The target is acyl carrier protein from Enterobacteriaceae, a small protein that carries acyl chains during biosynthesis. Its binding site is mostly helical, a hydrophobic strip bordered by acidic side chains and a cluster of lysines.

Target sequence: MSVDDVKKSVFEILSEAKDIEISAINDDLLIEQLELDSLDLVEVVVMAKKKFGVTIVAEDFKDCVTVGHLCDIISKKKV

The starting binder is an antibody Fv: VH: QVQLVQSGAEVRKPGASTKVSCKASGYNFTDLELHWVRQAPGQGLEWMGIIVISLDMITYAQKLQGRVTMTRDTSTSTVYMELSSLRSEDTAVYYCARPPSFYYYDDDDFDYWGQGTLVTVSS VL: QSVLTQPSSVSGTPGQRVTISCSGSSSNGLYNIRNWYQQLPGTAPKLLIYGSTNRASGVPDRFSGSKSGTSASLAISGLQSEDEADYYCAALDGGDNDVVFGGGTKLTVL

Backbone model:
Amino acid sequence: MSVDDVKKSVFEILSEAKDIEISAINDDLLIEQLELDSLDLVEVVVMAKKKFGVTIVAEDFKDCVTVGHLCDIISKKKV
Amino acid sequence: QVQLVQSGAEVRKPGASTKVSCKASGYNFTDLELHWVRQAPGQGLEWMGIIVISLDMITYAQKLQGRVTMTRDTSTSTVYMELSSLRSEDTAVYYCARPPSFYYYDDDDFDYWGQGTLVTVSS
Amino acid sequence: QSVLTQPSSVSGTPGQRVTISCSGSSSNGLYNIRNWYQQLPGTAPKLLIYGSTNRASGVPDRFSGSKSGTSASLAISGLQSEDEADYYCAALDGGDNDVVFGGGTKLTVL
Repeated sequence: MSVDDVKKSVFEILSEAKDIEISAINDDLLIEQLELDSLDLVEVVVMAKKKFGVTIVAEDFKDCVTVGHLCDIISKKKV
Repeated sequence: QVQLVQSGAEVRKPGASTKVSCKASGYNFTDLELHWVRQAPGQGLEWMGIIVISLDMITYAQKLQGRVTMTRDTSTSTVYMELSSLRSEDTAVYYCARPPSFYYYDDDDFDYWGQGTLVTVSS
Repeated sequence: QSVLTQPSSVSGTPGQRVTISCSGSSSNGLYNIRNWYQQLPGTAPKLLIYGSTNRASGVPDRFSGSKSGTSASLAISGLQSEDEADYYCAALDGGDNDVVFGGGTKLTVL
């Protein structure tokens, strides 16, 4: 699993959830600016489990500020 | 092949609480996410919330925030939905369900619904 | 609250093609109407369409979904008497952190 595969999957969900172009999404984009709600995050968590076999827990979000941080949570969970 | 079996019908008075159970089988319970959906007599479907079992991560419908609580018991593979401060308009059939995700799905995504639980709120 | 608009009823005769519409609004965050459900009288809802156009397992190919902008359609060709049911569309409401169902459409087979 590459970081690029994870980013592609996350960007696609965010694009669908917020009806924005994928080109408007990048690693530095603040989660706060997207106005993601908990249901949007549920969709990401479920995708991470189904596609990458990664279980995300609440502790993992502790320092999650940017889209890049969100992608890193998924990428770094693979051992 | 997930089966969702719900608790039986209930009659409650206004102001009371109701707690409906949903027992899952035929799948690894902690890998499930379960929704609750209700339907008042003669009315449409209303989403109540979702629980991601592995995380105990819950999102409630905004309209029900503060009155609904969802919990899980992994030892019995059961999810509970509790609705408090009942009113006559809470009379409905309550379903637990596992539909596909909205933005990510694959060939393994399945749609499973419990049989429904009628909760009647009457004085 | 429902912000997905469906006709309250549609009707058709056996063998006909009928279409059930579902309209959302981008101002309310309902951008992707993705799921369609069938509910036969006295039963739980059953998924027909997911991802806007994919048929759920066991659903005949005479059921098809389509999407255009903030609107979606369910088409039923070769209408049969057992298709008489209520039909609901569903989407995520990005503004309210909710799953939203349409108000439902009663299909009558004459």

Binder residues carry H: or L: for the heavy or light chain, and target residues have no prefix. Numbering is sequential along each chain and follows no antibody scheme. Nothing here has been assayed: all structures and effects on binding are predictions.

At the outset, CDR-H2 covers the target's Leu41, Val42 and Val45, while CDR-H3 reaches from Glu43 to Lys50 and Lys51. The light chain meets the surfaces around Glu16 and Leu39.

The first candidate combines H:Y104T, H:D109S and L:Y31F. If I had to sum up the prediction against the starting design, it would be "far worse". In the starting design, H:Tyr104 lies against Met47, Lys50 and Lys51, H:Asp109 forms a salt bridge with Lys50, and L:Tyr31 rests on Asp19. The variant cannot be placed reliably, so its contacts are unknown. Removing both an aromatic ring and a negative charge near Lys50 is a plausible cause.

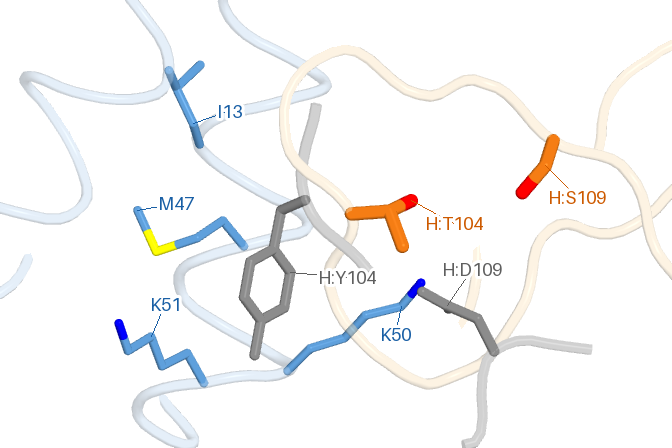
H:Y104T and H:D109S are laid onto the earlier pose near Met47, Lys50 and Lys51, with old side chains gray, new ones orange and target residues blue. Only one of the repeated predictions is pictured each time, with dashes for its possible hydrogen bonds; only those that persist from model to model count as bonds in the text.

Given H:F102P, L:R34H and L:N97R, the next candidate is expected to fall far short of the starting design in binding. Before the swaps, the H:Phe102 backbone hydrogen-bonds to Glu43, L:Arg34 pairs with Glu16, and L:Asn97 bonds to Ser38 and the Leu39 backbone. No dependable structure emerges afterward. Any of the swaps could be responsible, since proline has no backbone NH, histidine is mostly uncharged, and arginine is much longer than asparagine.

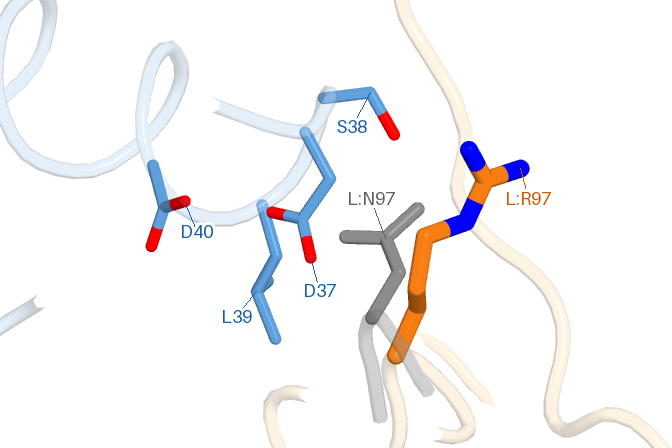
L:N97R is shown with target Asp37, Ser38, Leu39 and Asp40.

The CDR-L1 pair L:N28K and L:Y31R appears beneficial to predicted binding. L:Asn28 has no lasting contact, whereas the lysine reaches Glu35 to form a salt bridge. L:Arg31 trades the tyrosine's contact with Asp19 for a salt bridge to Asp40 and a hydrogen bond to the Ala17 backbone. Matching this acidic patch with positive charge seems to outweigh both the arginine's proximity to Lys18 and a lost bond from H:Thr59 to Ser38. Both swaps are carried forward in the running best.

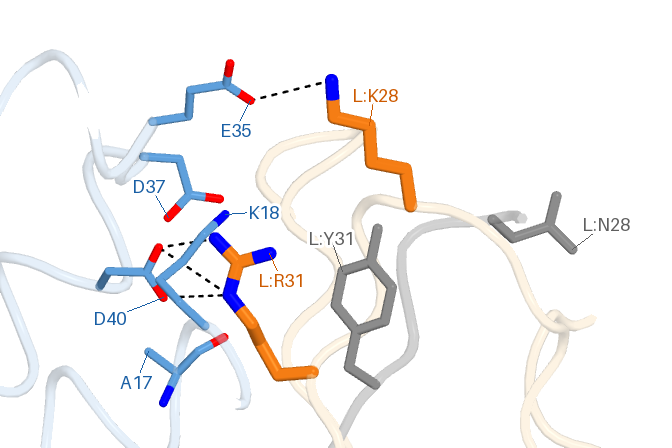
L:Y31R and L:N28K are shown near Ala17, Lys18, Glu35 and Asp40, with the old binder laid onto the new pose.

When H:D109E, L:L92A and L:D93Y are modeled, the complex is greatly destabilized. In the running best, H:Asp109 pairs with Lys50, L:Leu92 sits against Leu39, and L:Asp93 grazes Asp37. The swaps lengthen the heavy-chain acid, trim a hydrophobic contact and put a bulky ring into CDR-L3. Without a trustworthy structure for the variant, the contacts cannot say which change matters.

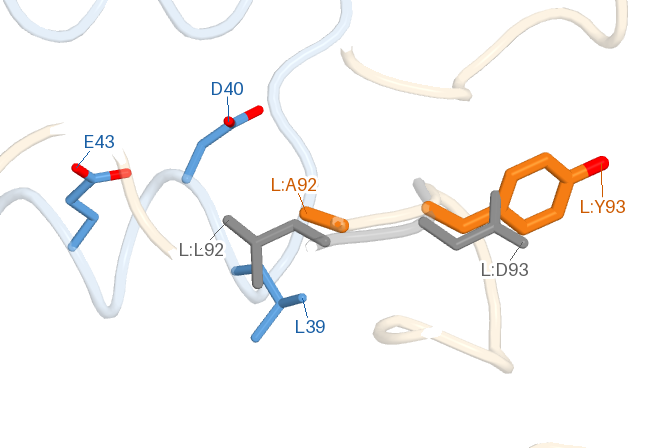
L:L92A and L:D93Y are shown with target Leu39, Asp40 and Glu43.

For H:D106S, H:D109G and L:R31I, my short summary of the prediction is "much worse". H:Asp106 skims Lys50 and H:Asp109 pairs with it, while L:Arg31 engages Ala17 and Asp40. The new side chains have no reliable placement, but all are uncharged. The likely cost is weaker charge complementarity on both sides of the site at once.

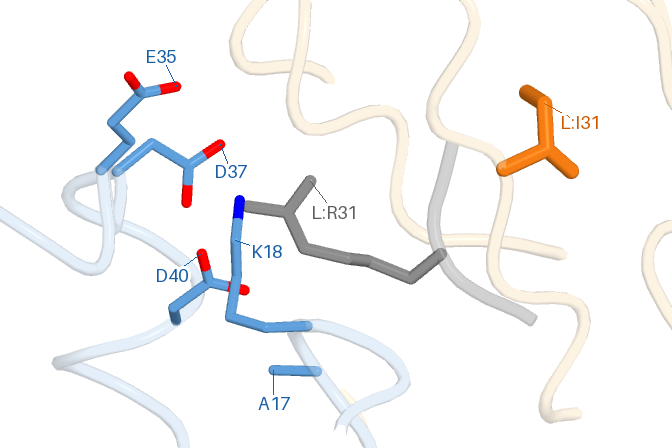
L:R31I is laid onto the earlier pose beside Ala17, Lys18, Asp37 and Asp40.

With H:R98K and H:F102D, the candidate is expected to bind less well than the running best. H:Lys98 stays close to Lys50, as the arginine does, so that repulsion remains. H:Asp102 puts a negative charge beside Glu43, and the backbone hydrogen bonds to Glu43 from both this position and H:Tyr103 disappear. H:Tyr103 also leaves Ala17. I infer that repulsion between the acids unsettles the loop.

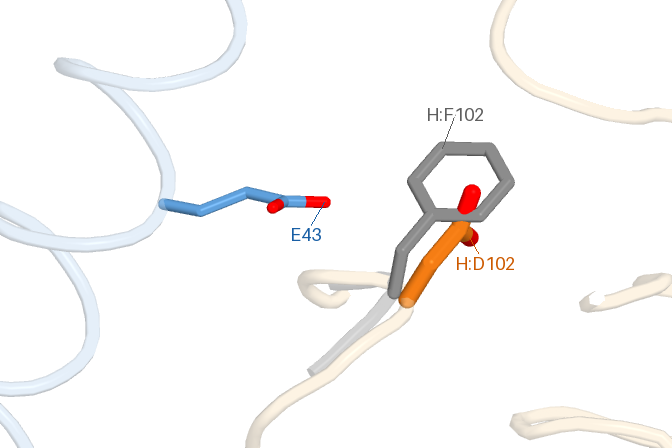
H:F102D is shown with target Glu43.

The combination of H:L32Y, H:Y104W and L:R31H appears detrimental to computed binding. H:Tyr32 gains a contact with Lys50 that the leucine lacks, but H:Trp104 gives up the tyrosine's place against Met47, Lys50 and Lys51 and only brushes Glu43. L:His31 still touches Ala17, without the arginine's hydrogen bond or its bridge to Asp40. The H:Tyr103 backbone bond to Glu43 and the H:Asp109 bridge to Lys50 also go, leaving losses too widespread to assign to one swap.

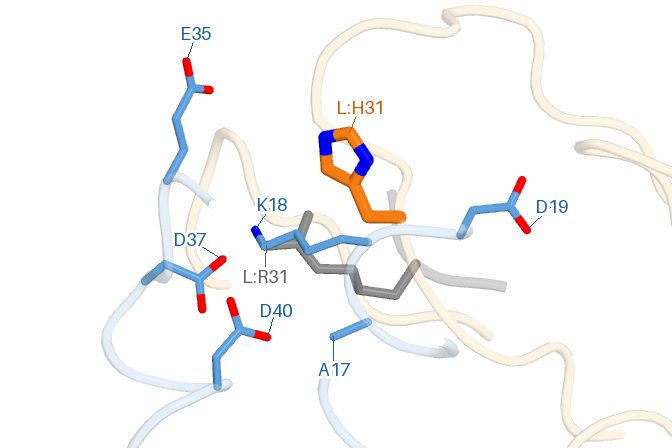
L:R31H is shown with target Ala17, Lys18, Asp37 and Asp40.

Modeling H:L55R, H:Y103R and H:Y104W leaves the complex severely destabilized. In the running best, H:Leu55 nestles among Val45, Ile56, Val57 and Phe61. H:Tyr103 lies across Ile13, Glu16, Ala17 and Glu43, and H:Tyr104 covers Met47 and the nearby lysines. The variant's placement is uncertain, but burying arginine against nonpolar surface is probably costly, particularly in place of H:Leu55.

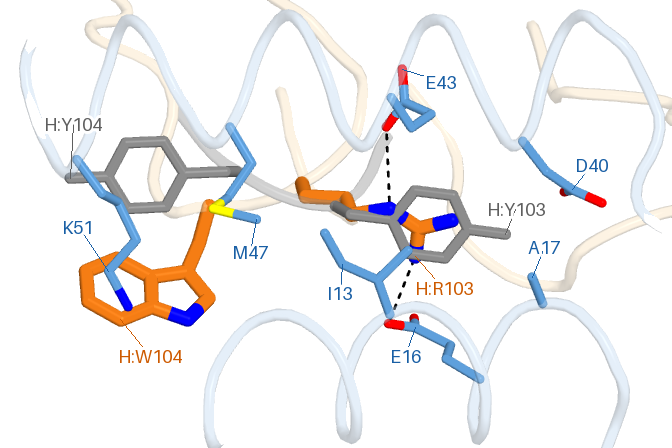
H:Y103R and H:Y104W are shown with target Ile13, Glu16, Glu43 and Met47.

In a word, the prediction for H:E33Y, H:P99I and L:D98F is "neutral". H:Tyr33 touches Val46 as the glutamate does, and H:Ile99, like the proline, has no consistent contact. L:Phe98 spreads over Ser38, Leu39 and Val42, where the aspartate only grazes Leu39. H:Ser101 gains contact with Val46, but L:Asn97 loses its hydrogen bond to Ser38. These changes may cancel, and the swaps are not kept.

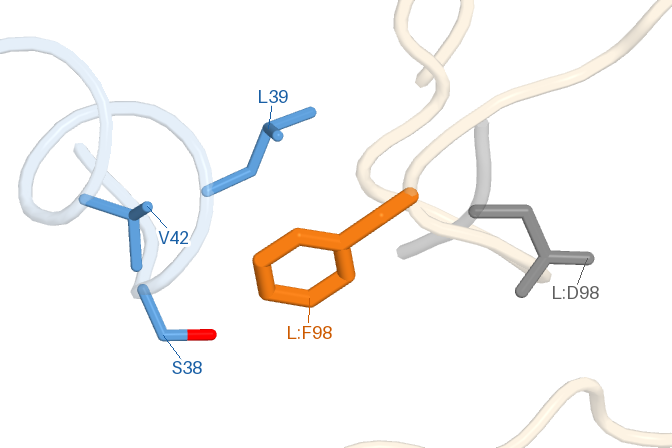
L:D98F is shown with target Ser38, Leu39 and Val42.

Given H:F102W and H:Y104W, the candidate is expected to roughly equal the running best in binding. H:Trp102 keeps the backbone bond to Glu43 and also leans against that residue. H:Trp104 here retains the tyrosine's contacts and extends to Ile13 and Val46. The salt bridge from H:Asp109 to Lys50 is lost, perhaps offsetting the broader aromatic coverage. The running best is unchanged.

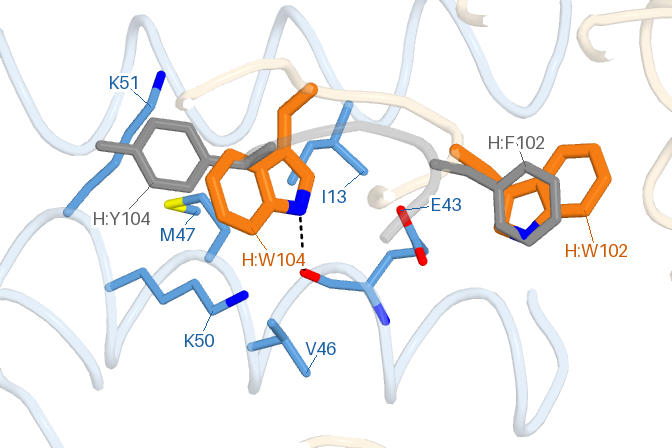
H:Y104W and H:F102W are shown with target Ile13, Glu43, Val46, Met47 and Lys50.

Together, H:E33P, H:D109E and H:F110D appear to benefit modeled binding. H:Pro33 keeps the contact with Val46, H:Glu109 keeps the bridge to Lys50, and H:Asp110 just reaches Lys50, which the phenylalanine does not steadily touch. Nearby, H:Leu32 settles against Val46 and Lys49, and H:Arg98 no longer sits close to Lys50. A nonpolar partner for the valine and more negative charge near the lysine could both help. All three swaps join the running best.

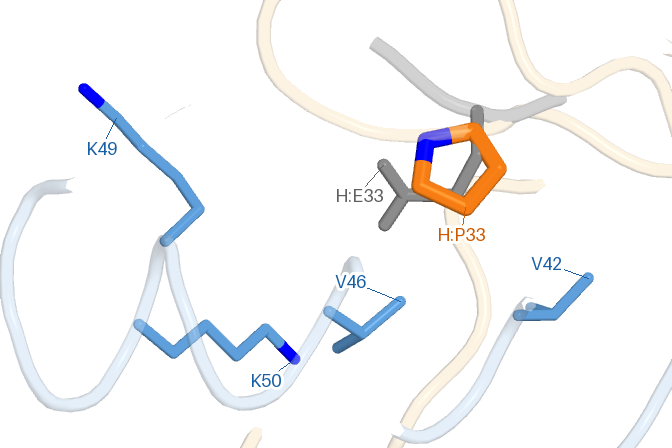
H:E33P is shown with target Val42, Val46, Lys49 and Lys50.

When H:I50F, H:L55Y and H:S101T are modeled, the complex is destabilized. H:Phe50 adds Ser38 and Leu39 to the isoleucine's contact with Val42, and H:Thr101 turns a glancing approach to Glu43 into a hydrogen bond. H:Tyr55, however, gives up Leu41 and Val45 while picking up Ala58. L:Arg31 also loses packing against Ala17, as does L:Leu92 against Glu43. The larger side chains may shift the binder away from a closer fit.

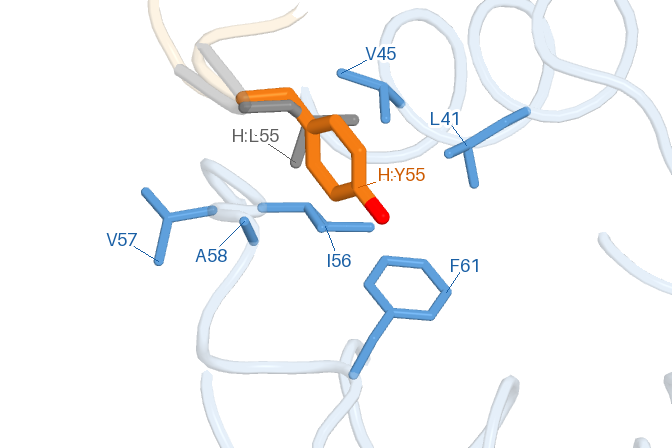
H:L55Y is shown with target Leu41, Val45, Ile56, Val57, Ala58 and Phe61.

If I had to give L:T53S and L:D98N a one-word prediction, it would be "neutral". Neither threonine nor serine at L:53 engages the target, and L:Asn98 brushes Leu39 as lightly as the aspartate does. H:Arg98 comes near Lys50 again. Little effect is what one would expect from conservative swaps at the margin of the interface, and this candidate is set aside.

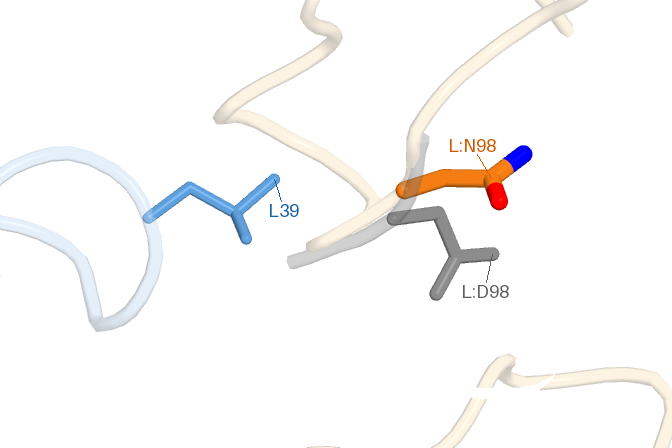
L:D98N is shown with target Leu39.

Given H:L32K and H:Y103F, binding is expected to fall far below that of the running best. H:Leu32 lies against Val46, Lys49 and Lys50, whereas lysine loses that packing and brings a like charge to Lys50. H:Phe103 keeps the tyrosine's packing partners but loses the backbone bond to Glu43, presumably indirectly, since the swap removes only a side-chain hydroxyl. H:Asp31 also loses its hydrogen bond to Thr55. Repulsion at the lysine cluster is a likely contributor, though neither swap is tested alone.

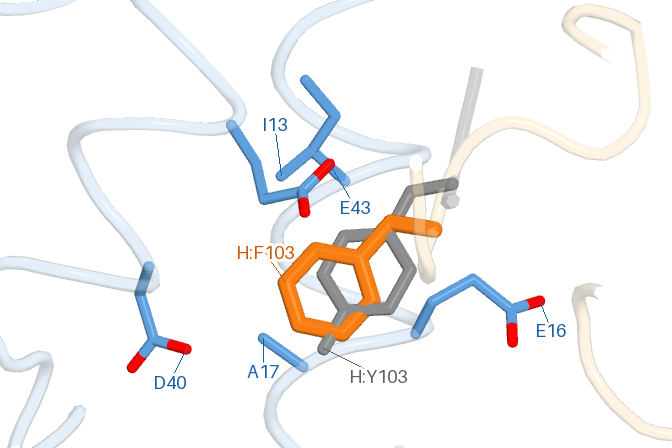
H:Y103F is shown with target Ile13, Glu16, Ala17 and Glu43.

The set H:P99I, L:L92G and L:D98N appears beneficial to predicted binding. H:Ile99 drops the proline's faint contact with Lys50, and L:Gly92 gives up the leucine's contact with Glu43 and only skims Leu39. L:Asn98 now sits against Leu39, which the aspartate merely grazes. H:Val52 gains Val45, H:Ser101 gains Val46, and H:Thr59 bonds to Ser38 again, while contacts from H:Tyr103 to Ile13, L:Arg31 to Ala17 and L:Ile33 to Glu16 lapse.

The binder seems to settle toward the hydrophobic strip. H:P99I and L:D98N each occur in earlier neutral candidates, which hints at a role for the glycine or for the combination without isolating either. All three swaps are kept.

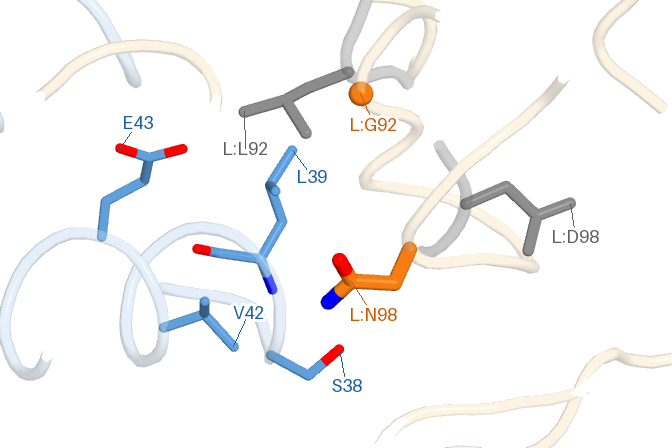
L:D98N and L:L92G are shown with target Ser38, Leu39, Val42 and Glu43.

That candidate is the best overall, with a confidently modeled interface and far better predicted binding than the starting design. It carries H:E33P, H:P99I, H:D109E, H:F110D, L:N28K, L:Y31R, L:L92G and L:D98N.

Final sequence: VH: QVQLVQSGAEVRKPGASTKVSCKASGYNFTDLPLHWVRQAPGQGLEWMGIIVISLDMITYAQKLQGRVTMTRDTSTSTVYMELSSLRSEDTAVYYCARIPSFYYYDDDEDDYWGQGTLVTVSS VL: QSVLTQPSSVSGTPGQRVTISCSGSSSKGLRNIRNWYQQLPGTAPKLLIYGSTNRASGVPDRFSGSKSGTSASLAISGLQSEDEADYYCAAGDGGDNNVVFGGGTKLTVL

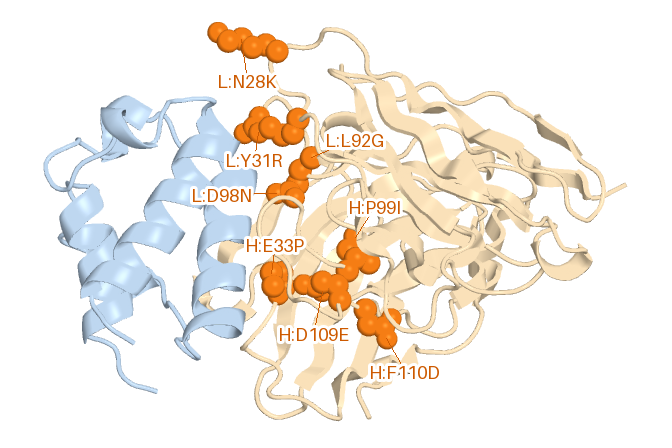
The whole final complex is shown with the target pale blue, the binder pale orange, and side chains that differ from the start as orange spheres.

The predictions favor a binder with a nonpolar center and complementary charges on either side, although every preference here is inferred from grouped swaps. Modest aliphatic side chains suit the hydrophobic strip: H:Leu32 and H:Pro33 at Val46, H:Ile50 at Val42, H:Val52 at Val45, H:Met57 at Leu41, and H:Leu55 among Val45, Ile56, Val57 and Phe61. Around Ser38 and Leu39, the favored arrangement has small or polar residues, namely H:Thr59, L:Gly92 and L:Asn98.

In CDR-H3, the predictions favor aromatic residues at H:102 to H:104, with their backbone hydrogen-bonded to Glu43. Every candidate seen to lose the H:Tyr103 bond fares worse, and tryptophans at H:102 and H:104 bring no net gain.

The target's lysines are best met by acids, with H:Asp31 at Lys49 and H:Glu109 at Lys50, although one candidate loses the Lys50 bridge at no net cost. The acidic patch suits arginine at L:31, which finally pairs with Asp37 and Asp40. The bridge from L:Lys28 to Glu35 does not persist in the final interface.

The predictions argue against an acid at H:102 beside Glu43, lysine at H:32 beside Lys50, a charged or bulky replacement for H:Leu55, and stripping away the charges that face Lys50 and Asp40.